Q: The target is dephospho-CoA kinase from Pseudomonadota: MALRIGLTGGVACGKSTVAEMLKAAGAHVLDADVIARELVAPGSPALRAIIAHFGPAFSAPGGGLDRAALRARIFADPAAKTWLEALLHPLIRATFMTASAALAEQHPQTPLVWVVPLLVENDYRPLLDQVLVVDCPRSVQVERLRARPGWTKEQVTAVLAAQCDRAARNAAADWIITNEGTLTELQTQVGLYLRHLRGTGRFA

The starting nanobody, numbered sequentially along its chain, is: QLQLVESGGGLVQAGGSMRLSCAASRNIVNSEVGWHRQAPGKQRELVAKILLRYTFYADSVKGRFTISRDNTKNTVYLQMNSLKVEDTAVYYCAALDILTQRTYWGQGTQVTVSS

A model of the two together, with the target as the first chain:
Amino acid sequence: MALRIGLTGGVACGKSTVAEMLKAAGAHVLDADVIARELVAPGSPALRAIIAHFGPAFSAPGGGLDRAALRARIFADPAAKTWLEALLHPLIRATFMTASAALAEQHPQTPLVWVVPLLVENDYRPLLDQVLVVDCPRSVQVERLRARPGWTKEQVTAVLAAQCDRAARNAAADWIITNEGTLTELQTQVGLYLRHLRGTGRFA
Amino acid sequence: QLQLVESGGGLVQAGGSMRLSCAASRNIVNSEVGWHRQAPGKQRELVAKILLRYTFYADSVKGRFTISRDNTKNTVYLQMNSLKVEDTAVYYCAALDILTQRTYWGQGTQVTVSS
């Protein structure tokens, strides 16, 4: 049975970088944000539901979703965020399950990594064999977010206030990768995790 | 309401190839679409399924059958190669609408593989 690893972490903590390192080491990576984008393709029932709920202003040229407008709306409105998550969550979960079954059938000794930003909040743990958390200090999160082009101090504050408590996220973890500094230090932390998986026979 | 119409079945000699089509009456991006088959006197069995770009195959057809989709035509295909007499069955298209959890079935198309 292919090992199912849930990968999560706070905003700007380096989840995608860790995911790429795991992929380079041979793991199969499935990313909830990539899947969500595919699920709301032009013409899809999910996109039609979004436009019906929020209005035609959320359509982009070419028949797709105006993602910037939607992001701004859900930042401002917790009920809108909750509605959108309830729409997409079953679709993302079904996709994870179908993709995992396909990959595990062909590669039963290769771990599957589910990258899920809201893993704890959406109760993904029962579907997973273990949870990997990428953690970093709040000061590192602030520094990285403020370095992003076009981000205001108000947006940084709002994003950090909106996610679950760092302690709660870490309490759900079976393994924590600490991303405190350089890429080389992060590579070292990922290497320790990979050595652990290979030592248990969970990664060929 | 989702309607599915299969086409492409018929008679083929063993070792031959055939392509089945399943045309959907509306967009199926949010549906898991699969091909099932039922031989006389046997239970209906999953052959292949697809959701987005992810595909799954029954062991009996791996390496011989390929499922694919064309979202611009709302159509899912089953390319069947190296056909065996044991592949003879009625082939059904099924779609699970994930948002509503409802399953829709086509009427089926007969595939007959002669030796």

A: All structures and binding effects discussed here are computed predictions, not experimental measurements.

Q: Does L52D leave binding intact?

A: No, it is predicted to impair binding severely. The binder's Leu52, in CDR2, rests against target Glu38 and Leu39, and with aspartate there is no reliable pose. Losing a nonpolar contact while placing a negative charge near Glu38 is a likely cause.

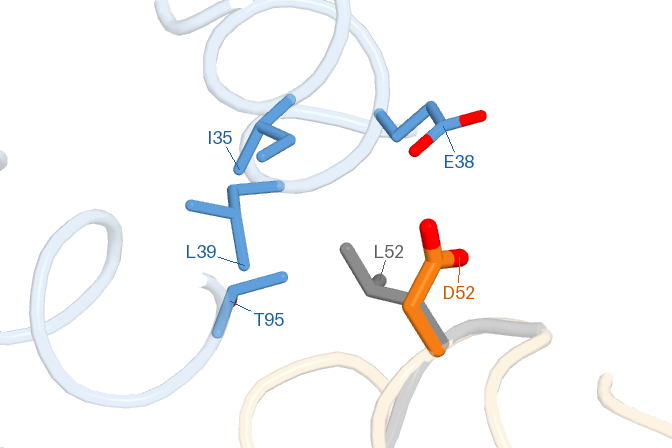
L52D on the earlier pose, with the old side chain gray, the new one orange, and target Ile35, Glu38, Leu39 and Thr95 blue. In every panel, a dashed line is a polar contact in that particular model; the description keeps to bonds found in a majority of the models.

Q: Does the R26S+L51W+L99D variant hold on to the target more tightly?

A: Seemingly not; its predicted grip loosens greatly, leaving its placement uncertain. In the starting binder, Arg26 grazes target Pro45, Leu51 lies against target Ala94, Thr95 and Thr98, and Leu99 meets target Pro45 and Leu91. Tryptophan may crowd its site and aspartate suits a nonpolar patch poorly, but their effects cannot be separated.

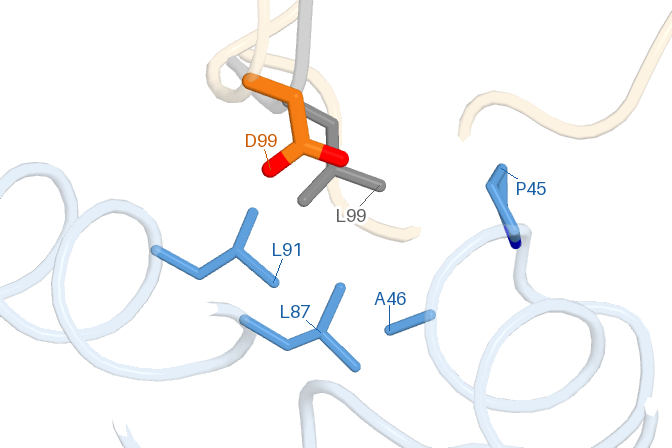
L99D on the earlier pose, near target Pro45, Ala46, Leu87 and Leu91.

Q: True or false: L52Y makes the nanobody a weaker binder.

A: True, it is predicted to become much weaker. Tyrosine keeps leucine's contacts with target Glu38 and Leu39 and adds Thr95. However, the pose shifts, and binder Val29 and Asn30 lose their packing and hydrogen bond, respectively, to target Leu39. The ring may fit only by displacing CDR1.

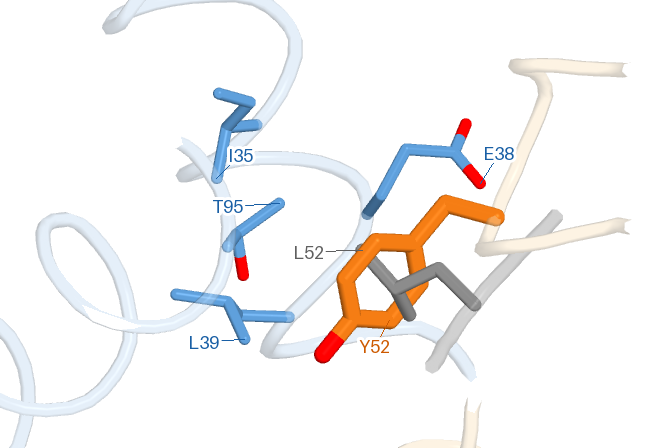
L52Y beside target Ile35, Glu38, Leu39 and Thr95.

Q: Can N27L+L51G+R53K be regarded as beneficial for engaging the target?

A: No, it is modelled as highly detrimental, with no dependable pose. Binder Asn27 originally lies along target Gly43, Ser44 and Pro45, and Arg53 forms a salt bridge with target Glu38. Lysine keeps that charge, whereas glycine removes binder Leu51's side chain entirely, a plausible but unproven cause.

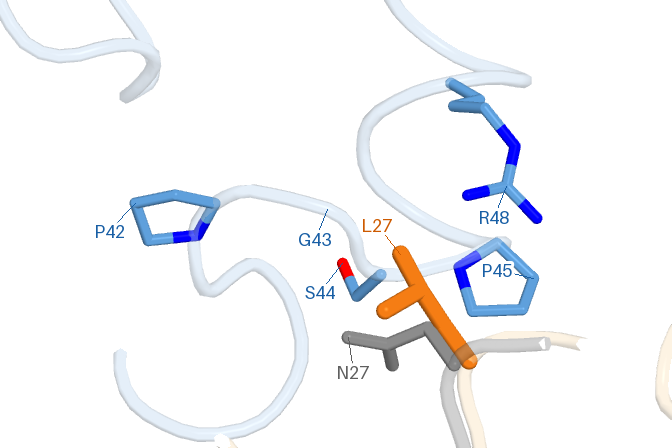
N27L on the earlier pose, by target Gly43, Ser44 and Pro45.

Q: How would binding shift if the binder took on N30H+L52F+Y54N?

A: It would be expected to weaken. In a shifted pose, binder His30 keeps asparagine's hydrogen bond to the target's Leu39 backbone, and Phe52 adds target Thr95. But binder Asn54 only skims target Leu30 and Ala99, where tyrosine packed against both and Thr95. That lost coverage may contribute.

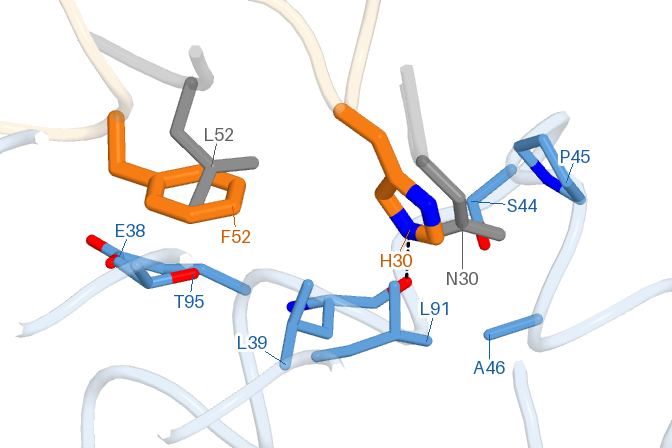
N30H+L52F among target Glu38, Leu39, Pro45, Leu91 and Thr95.

Q: Would I98D disrupt binding?

A: Yes, predicted binding is badly disrupted, and no convincing complex emerges. Binder Ile98, in CDR3, sits on target Pro90, Leu91 and Ala94. This nonpolar patch probably cannot compensate a carboxylate for the water it gives up.

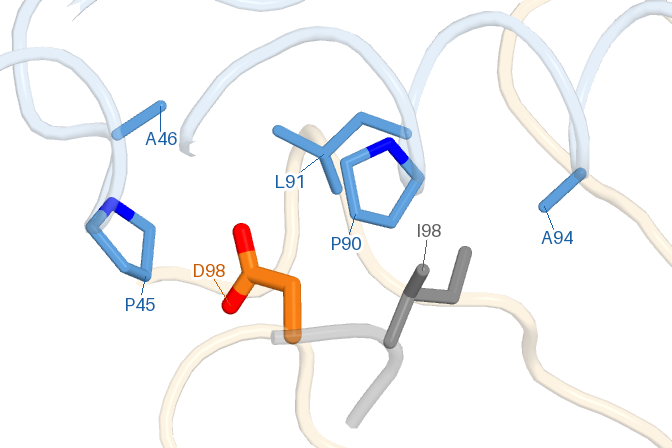
I98D on the earlier pose, facing target Pro90, Leu91 and Ala94.

Q: Does I98V leave binding intact?

A: No, it impairs predicted binding. Valine, one carbon smaller, keeps target Ala94 but loses Pro90 and Leu91, suggesting that reach matters as well as nonpolar character.

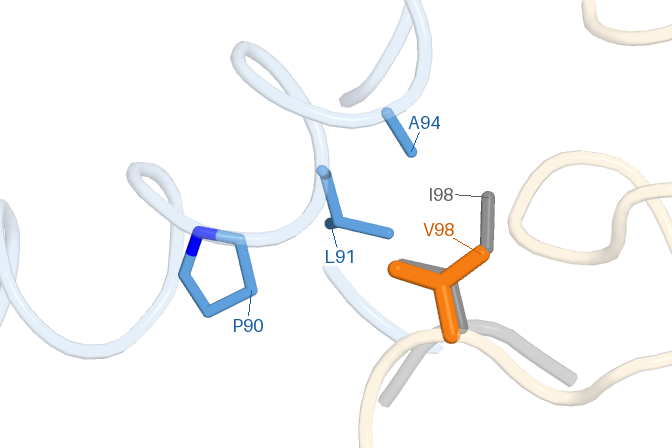
I98V beside target Pro90, Leu91 and Ala94.

Q: Does L51S+Y54F+L99M hold the target more tightly?

A: Seemingly not; its modelled grip is far looser, with no trustworthy pose. Serine shortens the side chain facing target Ala94, Thr95 and Thr98, phenylalanine removes a hydroxyl near target Leu30, and methionine is more flexible beside target Pro45 and Leu91. Any could contribute, and the starting design remains the current lead.

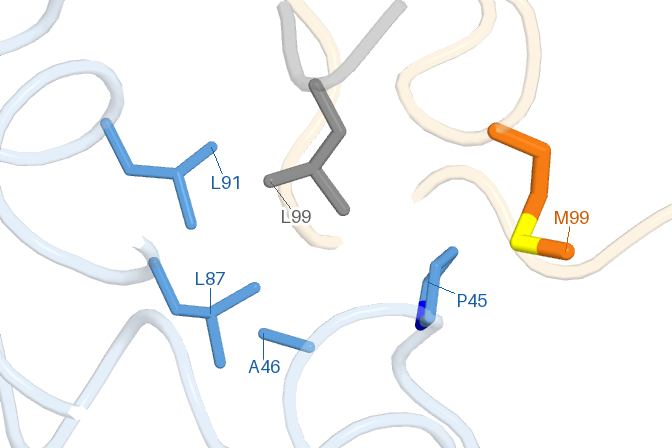
L99M on the earlier pose, near target Pro45, Ala46, Leu87 and Leu91.

Q: True or false: Y54L makes the nanobody a weaker binder.

A: False, it is predicted to become stronger, and this variant is now the current lead. Leucine keeps target Leu30 while giving up Thr95 and Ala99. The pose shifts: binder Leu51 gains target Ala99 and binder Leu52 gains target Ile35, although binder Asn30 loses its hydrogen bond to target Leu39. The smaller side chain may let CDR2 settle more favorably.

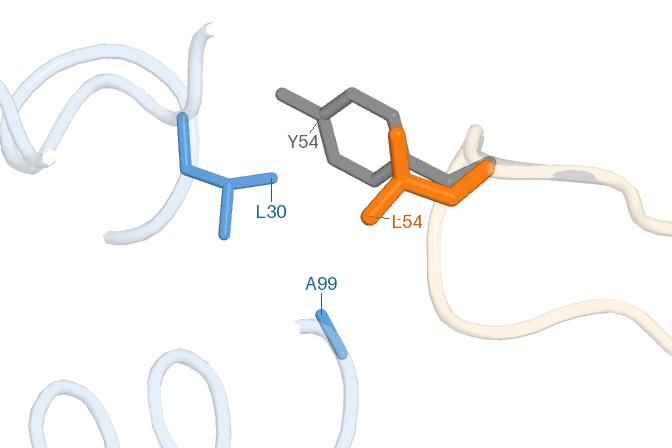
Y54L near target Leu30 and Ala99, with the old binder laid onto the new pose.

Q: Can adding I98Y be regarded as beneficial?

A: No, it is computed to be very detrimental, with no clear pose. In the current lead, binder Ile98 contacts target Ala94 and Thr98, where a large ring may not fit against the helix.

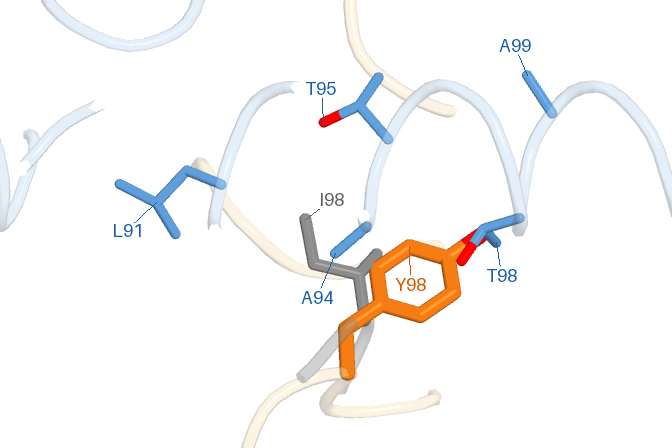
I98Y on the earlier pose, by target Leu91, Ala94, Thr95 and Thr98.

Q: How would binding shift with V29I+L54I+I98L?

A: It would likely weaken sharply, as the prediction offers no credible pose. Binder Val29 normally meets target Leu39 and Ser44, Leu54 meets target Leu30, and Ile98 meets target Ala94 and Thr98. All stay nonpolar, so shape may matter, but the contacts do not explain so large a loss.

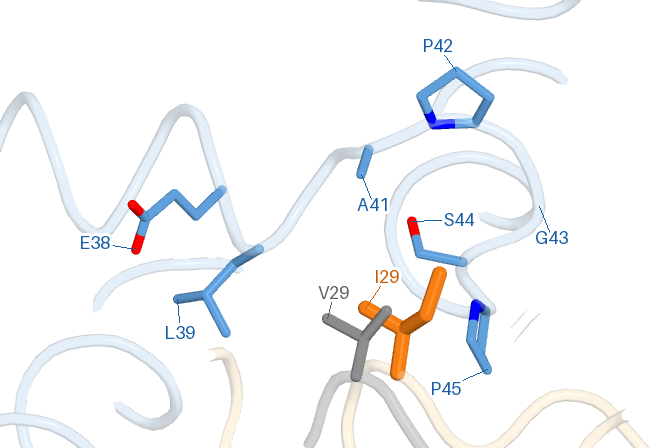
V29I near target Leu39, Ala41, Ser44 and Pro45.

Q: Would V29F disrupt binding?

A: No, predicted binding looks undisturbed. The ring keeps target Leu39 and Ser44 and adds Glu38 and Pro45. Binder Lys49 gains a salt bridge to target Glu105, while binder Arg53 loses its bridge to target Glu38 and Leu52 loses target Ile35. These changes may cancel, and the mutation is not kept.

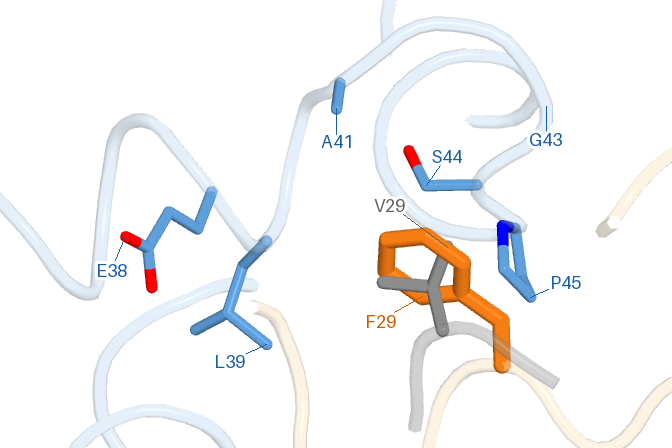
V29F beside target Glu38, Leu39, Ser44 and Pro45.

Q: Does N30L leave binding intact?

A: Yes, it is predicted to be essentially untouched, and the current lead stays. Binder Asn30 now only brushes target Leu39, Pro45 and Leu91. Leucine packs against Leu91, apparently to little effect.

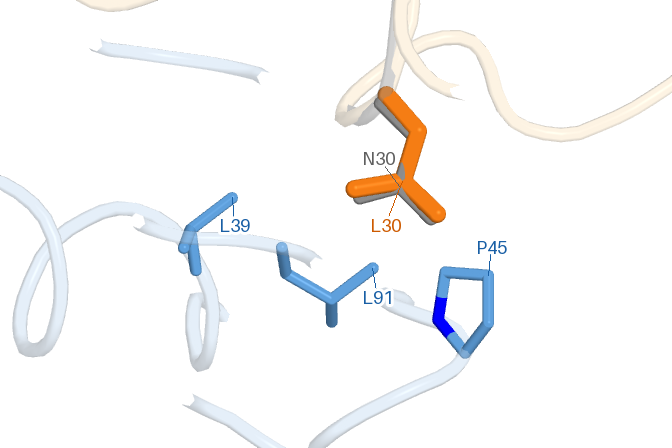
N30L near target Leu39, Pro45 and Leu91.

Q: Does L51F+L54F+F56L hold on more tightly?

A: Seemingly not; its computed grip loosens. On the binder, Phe51 trades target Ala99 for Thr95, Phe54 adds target Ala99 and Leu103, and Leu56 trades target Leu103 for Glu105. Binder Leu52 loses target Ile35 and Leu39, and Tyr57 loses its backbone hydrogen bond to target Gln106. Redistributing bulk may unseat CDR2.

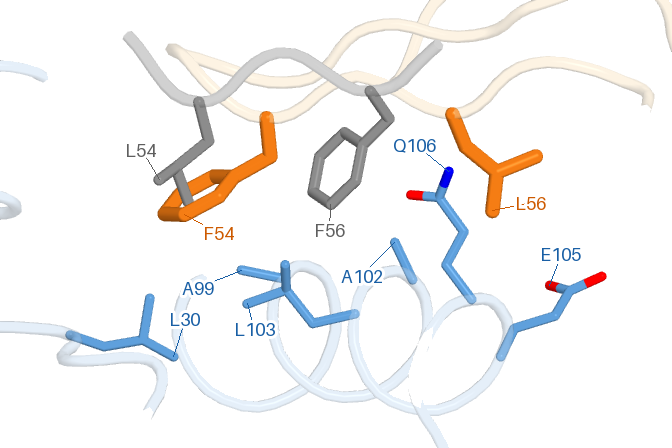
L54F+F56L with target Leu30, Ala99, Ala102, Leu103, Glu105 and Gln106.

Q: True or false: V29G+R53S+L54Y makes it a weaker binder.

A: False; predicted binding barely shifts, so the current lead stands. Glycine gives up valine's packing on target Leu39 and Ser44. Binder Ser53 replaces the salt bridge to target Glu38 with backbone and side-chain hydrogen bonds, and Tyr54 reaches target Ile35 as well as Leu30. Gains may offset losses.

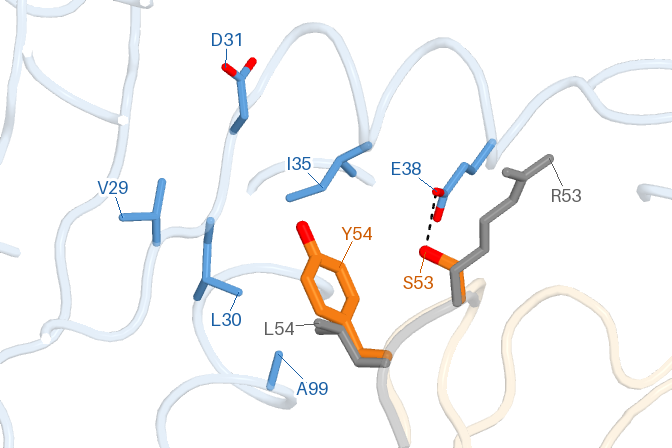
R53S+L54Y near target Leu30, Ile35, Glu38 and Ala99.

Q: Can L54D be regarded as beneficial?

A: No, it is predicted to be strongly detrimental, leaving the pose unresolved. Binder Leu54 leans on target Leu30, a hydrophobic contact that a short, charged side chain probably cannot replace.

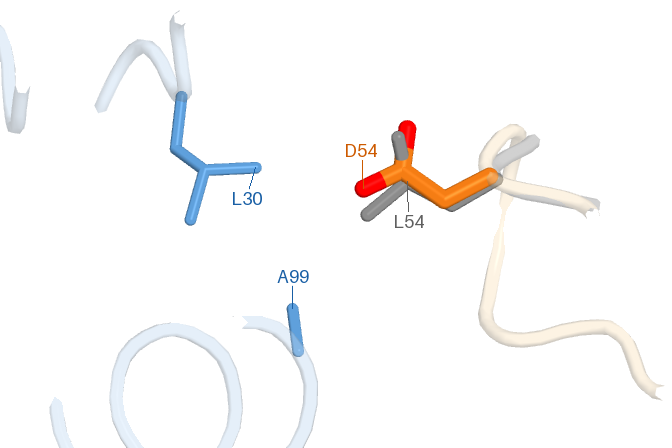
L54D on the earlier pose, beside target Leu30 and Ala99.

Q: How would binding shift with L52W+L54M+A58Y?

A: It would be expected to weaken greatly, with no reliable placement. In the current lead, Leu52 nestles among target Ile35, Glu38 and Leu39, Leu54 contacts target Leu30, and Ala58 grazes target Gln106. Crowding by tryptophan would fit the earlier results with rings at binder position 52, though no mutation is isolated here.

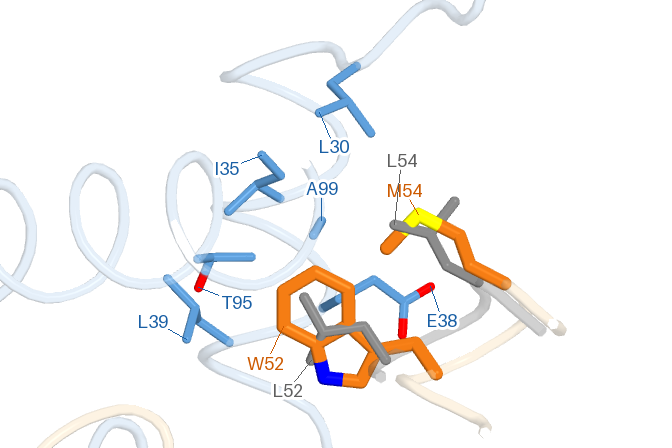
L52W+L54M among target Leu30, Ile35, Glu38 and Leu39.

Q: Would V29F+E32L+R53S disrupt binding?

A: No, it enhances predicted binding and becomes the current lead. Binder Phe29 keeps target Leu39 and Ser44 and adds Ala41 and Pro45. Binder Leu32 packs against target Thr98 as glutamate did, and Ser53 hydrogen-bonds to target Glu38 in place of the salt bridge. Elsewhere on the binder, Lys49 gains a salt bridge to target Glu105, while Leu52 loses target Ile35 and Phe56 loses target Gln106.

Leucine may be cheaper to bury than glutamate. Still, although V29F alone changes little, E32L never appears alone, so the credit belongs to the combination.

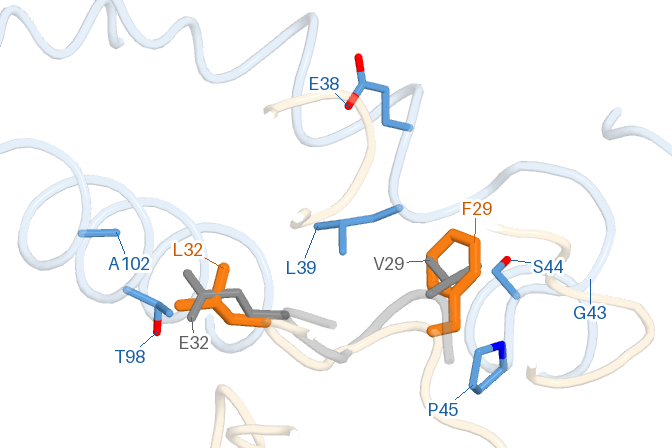
V29F+E32L with target Leu39, Ser44, Pro45 and Thr98.

Q: Which design is best overall?

A: The one carrying V29F+E32L+R53S+Y54L, which has a confidently modelled interface and is predicted to bind far better than the start: QLQLVESGGGLVQAGGSMRLSCAASRNIFNSLVGWHRQAPGKQRELVAKILLSLTFYADSVKGRFTISRDNTKNTVYLQMNSLKVEDTAVYYCAALDILTQRTYWGQGTQVTVSS

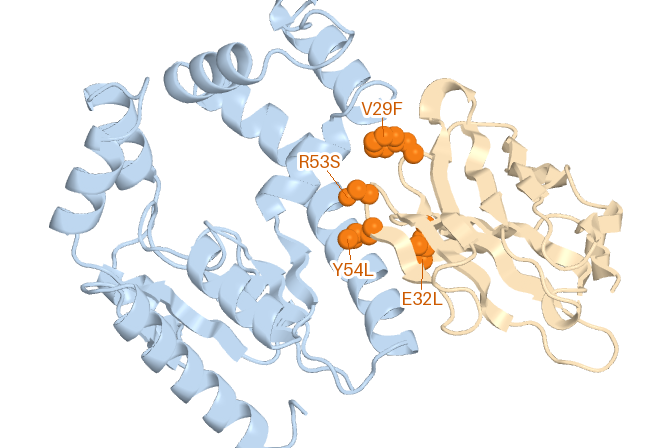
The whole final complex, with the target pale blue, the binder pale orange and side chains that differ from the start as orange spheres.

Q: What does this target want from a binder?

A: The predictions favor nonpolar side chains of closely matched size on a largely helical surface. In CDR2, that means Leu51 on target Thr98 and Ala99, Leu52 on target Glu38 and Leu39, Leu54 on target Leu30, and Phe56 on target Ala102 and Leu103. In CDR3, Ile98 covers target Ala94 and Thr98, and Leu99 covers target Leu91.

Binder Phe29, Leu32 and Ser53 are favored together, with serine's hydrogen bonds serving target Glu38 without a positive charge. Other polar links join binder Lys49, Tyr57 and Gln101 to target Glu105, Gln106 and Thr98, respectively.

The predictions disfavor aspartate at binder positions 52, 54 and 98, tyrosine at 52 or 98, and shortening Ile98. Replacing Leu51 also fares poorly, though that evidence comes only from combined mutations.